Side-chain changes in a minibinder against an Acholeplasmataceae ribonuclease P protein

The starting design is a 75-residue helical minibinder that lays its third helix against the ribonuclease P protein component from Acholeplasmataceae. Structures here are computed, and each change in binding reflects how a prediction rates the interface, with nothing measured.

Target: MNKEYIIKNQNEIDALFGKKNKIANQYFNILYQSNESHFRFAISVGKKYGNAVERNLIKRRIRHILHSIKEKILAFDFVVVCKANAKSLNYEEMSNTLKELLLKANIMEERNVQEI

Starting design: SILDEIKAMLEELKRIASPEYKKEIDKKIRLYEEVRAALADPNTSEQERGYAYYYRNKLHEAARRLLEKVRAENQ

In silico complex, binder last:
């Protein structure tokens, strides 16, 4: 995933937590806001989730999942907040439950891009 | 702006493309107008803005690719 899609500025990440746009399931919270460019994201994994190795593993998996659907993600900044329950998910389960949240938040297009 | 670039590419396509492309170009023009209108309206919702910017980006790439194809065919 190119650096242009990653929110690195902590103030920008913190601003998403201050917004009202939030959706959740038992595995993830997603906080989001529209932007004027293309999607950008951050991944938040608290220390309660696990040790550094475990936290880095879930970050890599989420980046891979988002990469696989990047052509469908609308112009939003969002942060994916990982709950401890996410440890129980294999890759396919994680992909499906994350996509479900993105679709419910209307930050992902459900269909392939219409012929333009 | 990106919208200005799209408009310029669509105008060029109208000028140089053979008639078989008219339907495809007209569809892109309609999408351009829809996106432009949505982004110009201050009452457009946050969700519609995310949608509009997404399709602006897709339209920019699609128009660029079509223009390259048409220019190559016209050589």

Helix 3 runs between two stretches of the target, Q33 to S37 and E71 to F76, making several hydrogen bonds to backbone, including one from the binder's own backbone at G50 to target A75. Binder helices 2 and 3 also gather around I116, at the end of the target's tail. Every change below is made to the binder, starting from the best design so far, which I call the template.

L59P replaces a helix 3 leucine that packs against target I116. The design is predicted to bind more weakly, with no dependable placement on the target. Proline lacks a backbone NH and probably distorts the helix carrying most of the interface.

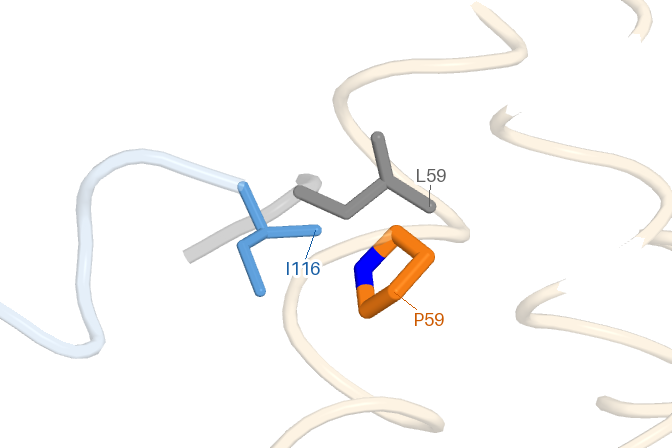
L59P beside target I116, with the old side chain gray, the new one orange and target residues blue. In every panel, a dashed line is a polar contact in that particular model; only those that persist from model to model count as bonds in the text.

Y54V changes a tyrosine that hydrogen bonds to the backbone of target E71 and lies against E71 through L74 and V113. It underperforms in silico, and the pose becomes uncertain. Valine is likely too short to span that patch, and it has no hydroxyl.

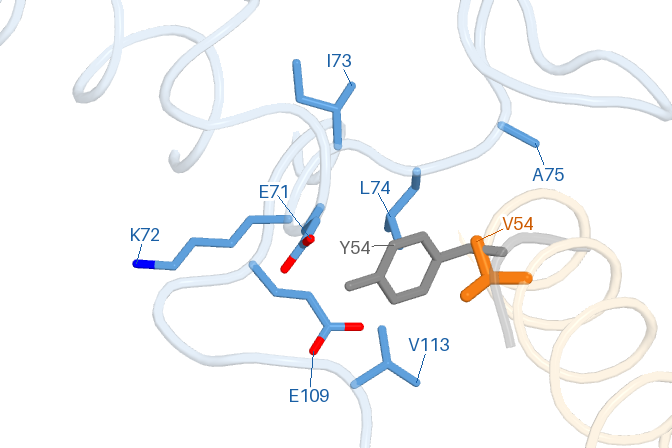
Y54V with target E71 to A75, E109 and V113.

Y54M puts a longer, flexible hydrophobic side chain in place of the same tyrosine. Predicted binding is weaker, again without a trustworthy pose. Hydrophobic length alone seems a poor substitute for a flat ring with a hydrogen-bonding tip.

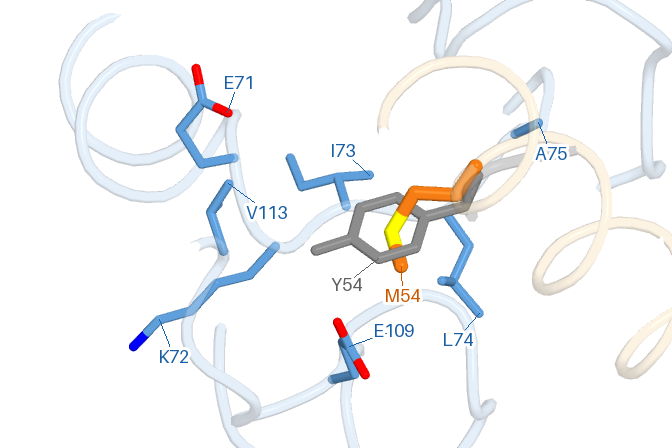
Y54M with target E71 to A75, E109 and V113.

Y54D tries a short acid there. This design underperforms in silico and has no reliable docking position. Aspartate gives up the ring and would bring negative charge near target E71.

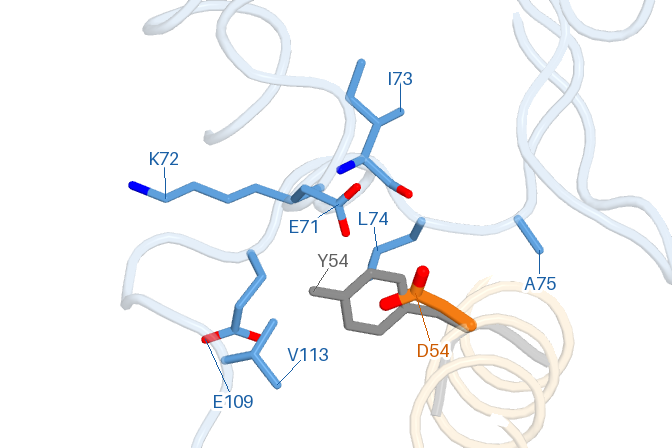
Y54D laid onto the template's pose, with target E71 to A75, E109 and V113.

N57T/A62F alters an asparagine that hydrogen bonds to the backbone of target S37 and an alanine that touches target I116. The pair is predicted to bind more weakly, and its placement is unclear. Threonine may miss the bond or phenylalanine may crowd the tail, but the two effects cannot be separated.

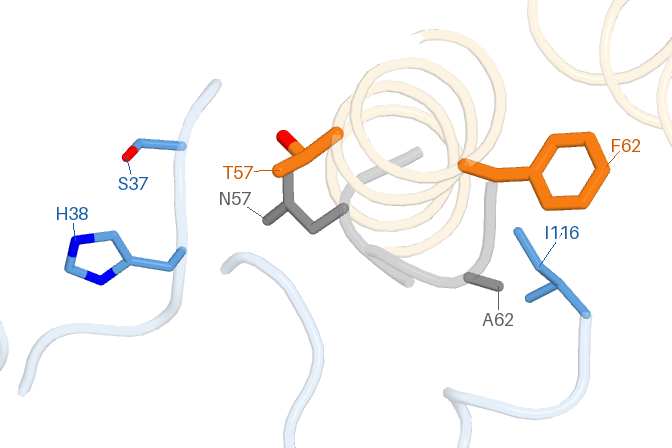
N57T/A62F with target S37, H38 and I116.

E46A trims a glutamate that rests on target Q33 and S34 and hydrogen bonds to N21 and the S34 backbone. Weaker binding is predicted, with no convincing pose. Alanine cannot make those side-chain bonds, which probably loosens this end of the helix.

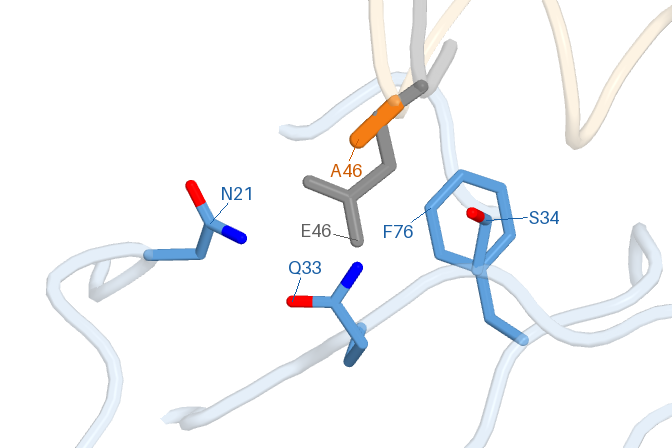
E46A with target N21, Q33, S34 and F76.

K28R exchanges a helix 2 lysine that packs on target I116 and hydrogen bonds to its backbone. Predicted binding is essentially unchanged, so lysine stays. Arginine makes both contacts, although binder L59 loses touch with I116. Either long, positive side chain seems to serve.

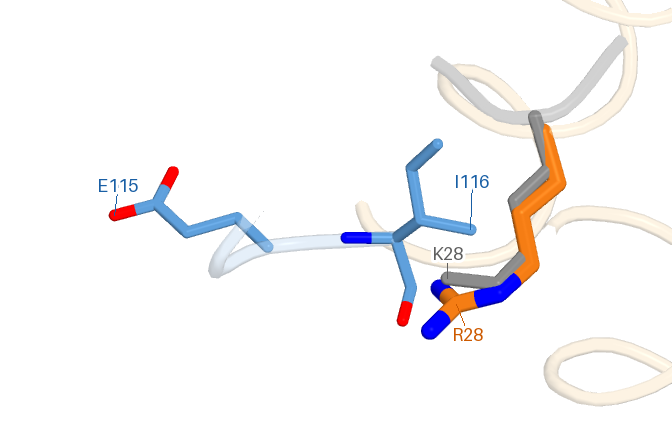
K28R with target E115 and I116.

K28L/Y54E replaces both that lysine on target I116 and the tyrosine on the target's E71 to L74 stretch. The combination underperforms in silico, leaving the pose in doubt. Leucine cannot make the lysine's hydrogen bond and glutamate lacks the ring, so either could be responsible.

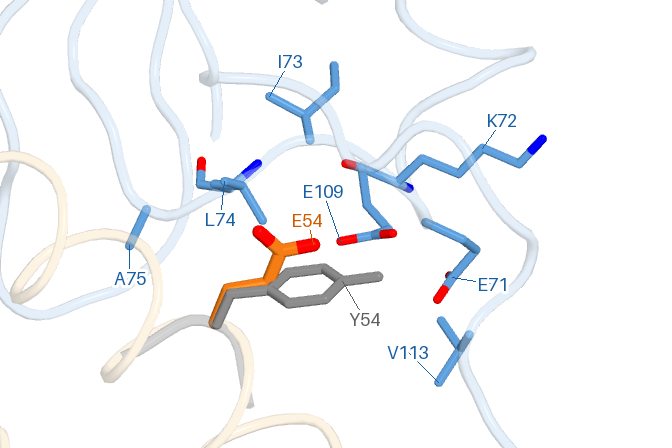
Y54E laid onto the template's pose, with target E71 to A75, E109 and V113.

Y51H/Y54E pairs the same change at 54 with one at Y51, which only grazes target L74 and E109. It is predicted to bind more weakly and finds no dependable pose. Losing Y54 would fit the earlier designs, but the histidine's own effect is unknown.

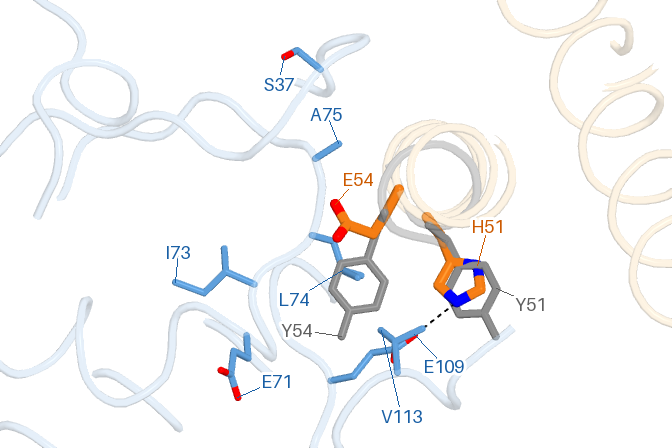
Y51H/Y54E with nearby target residues, including E71, L74, E109 and V113.

Q47I swaps out a glutamine that packs against target F76 and N106 and hydrogen bonds to the A105 backbone. The design underperforms in silico, with an uncertain placement. Isoleucine has no polar group to offer that backbone, which may explain the loss.

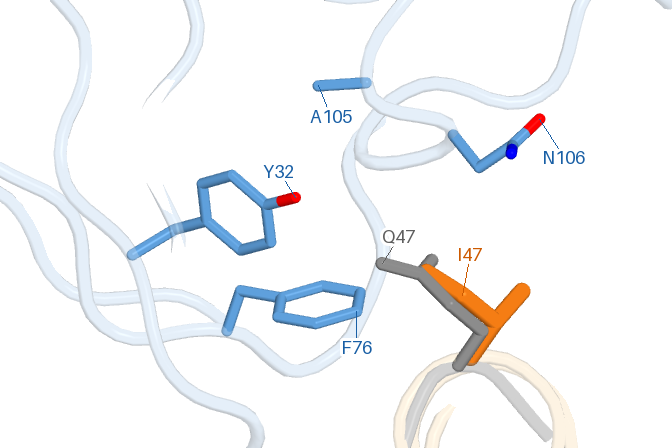
Q47I with target Y32, F76, A105 and N106.

Q47N shortens the same glutamine by one carbon. This design is predicted to bind more tightly and becomes the template. Asparagine keeps the bond to target A105 and the packing on N106, while binder N57 gains a bond to the target's E36 backbone. Some contacts drop out: binder E46 with target N21, binder Y54 with target K72, and binder L59 with target I116. The shorter amide may let the helix settle differently, though the contacts alone do not explain the gain.

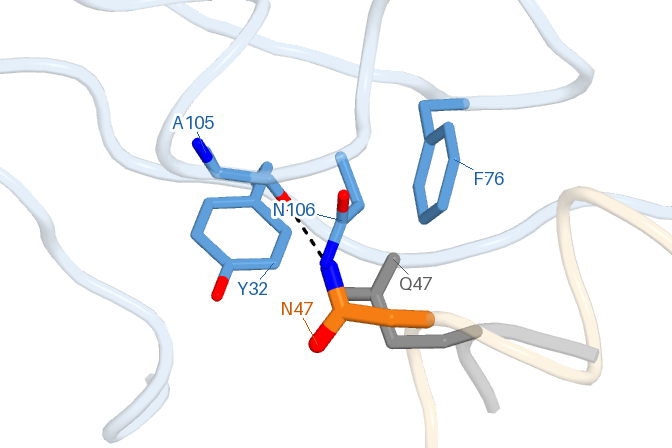
Q47N with target Y32, F76, A105 and N106.

Y51A removes a ring that, in this template, packs on target L74 and hydrogen bonds to target R111. It outperforms the template in silico and is carried forward. Alanine only brushes target L74 and F76, and binder N47 stops packing on target N106. No new interaction accounts for the improvement; perhaps the bulky ring was an awkward fit.

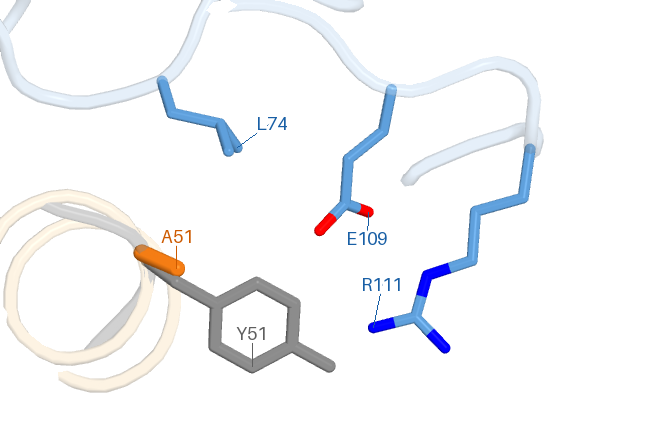
Y51A with target L74, E109 and R111.

K27R changes a helix 2 lysine that now hydrogen bonds to the backbone of target E115. The design performs about the same in silico and is not kept. Arginine makes the same bond, and binder K28 picks up packing on target I116. The two basic residues look interchangeable here too.

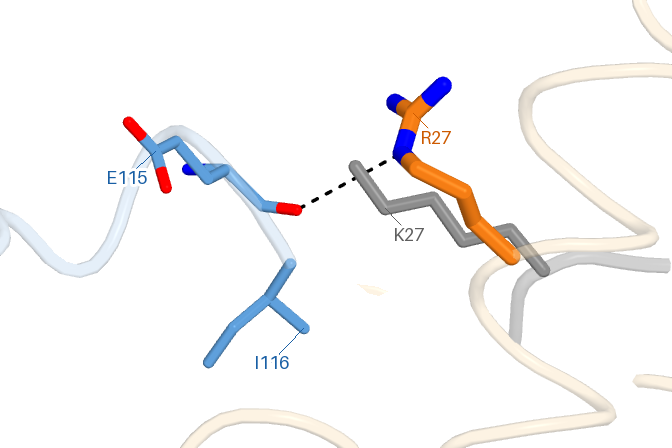
K27R with target E115 and I116.

E20K/A51R changes a helix 2 glutamate with no lasting target contact, together with the alanine that skims target L74 and F76. Tighter binding is predicted, and both changes enter the template. R51 packs against target L74 and forms a salt bridge with target E109, while K20 still has no regular partner. Arginine's slender stem and positive tip plausibly suit a leucine next to an acid, but neither change is tested alone, and K20 could help through overall charge.

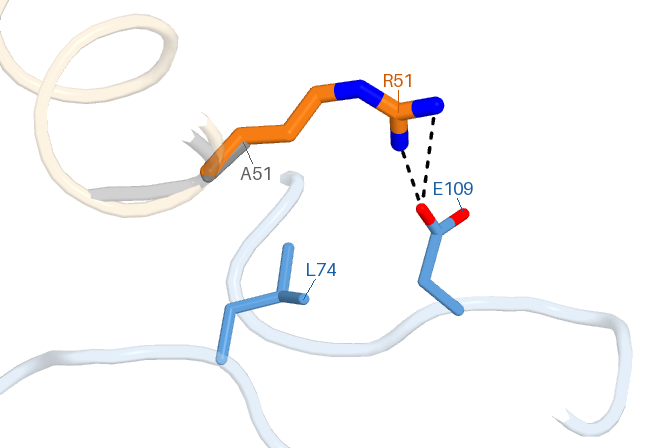
A51R with target L74 and E109.

R51E reverses the charge of that arginine, which sits on target L74 and pairs with E109. It underperforms in silico, so arginine stays. Glutamate still packs on L74 and adds a hydrogen bond to target N106, but its charge lies close to E109. Trading attraction for repulsion probably outweighs the new bond.

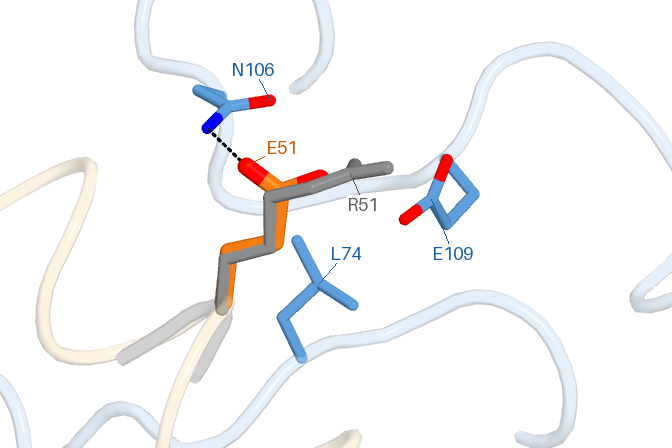
R51E with target L74, N106 and E109.

K58F replaces a helix 3 lysine that forms a salt bridge with target E71. The design is predicted to bind more weakly and is set aside. Phenylalanine packs on target V113 and Q114, but the bridge is gone, and binder L31 and A62 both lose contact with target I116. The ring may displace the tail as well as removing a useful charge.

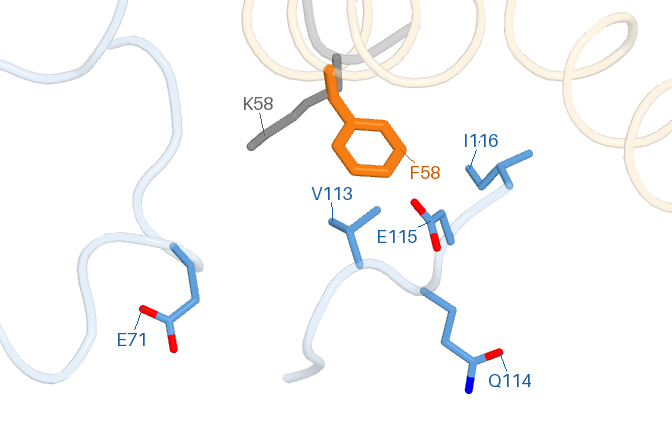
K58F with target E71 and V113 to I116.

The best design overall is E20K/Q47N/Y51R relative to the start. It is predicted to bind far more tightly than the starting design, and its modelled interface is confident.

Final design: SILDEIKAMLEELKRIASPKYKKEIDKKIRLYEEVRAALADPNTSENERGRAYYYRNKLHEAARRLLEKVRAENQ

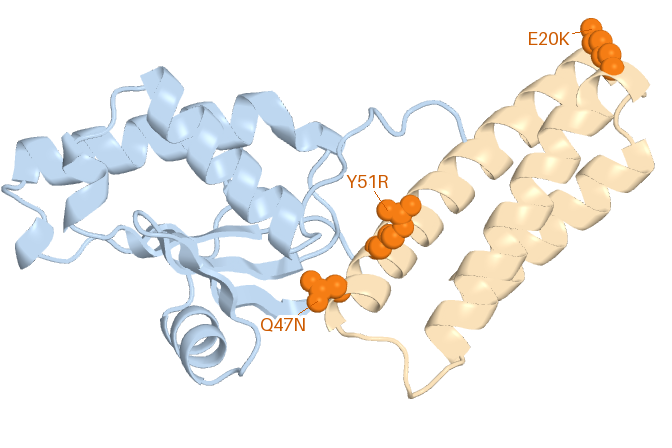
The whole final complex, with the target pale blue, the binder pale orange and the side chains that differ from the start as orange spheres.

For this target, the predictions favor an unbroken helix 3 whose polar side chains reach exposed backbone. Keep binder E46 against target S34, and a short amide at 47, where asparagine ends up bonding to both target Y32 and the A105 backbone. Keep tyrosine at 54, bonding to target E71 and covering L74 and V113. Binder G50, R56 and N57 add further backbone bonds, though none is tested alone.

The predictions also favor positive charge facing the target's acids, with binder R51 at E109 and K58 at E71. Lysine or arginine serves at binder 27 and 28, holding the tail's backbone, while binder L31, Y55 and A62 surround target I116. They disfavor alanine at 46, isoleucine at 47, a bulky ring or an acid at 51, every replacement tried at 54, phenylalanine at 58 and proline at 59.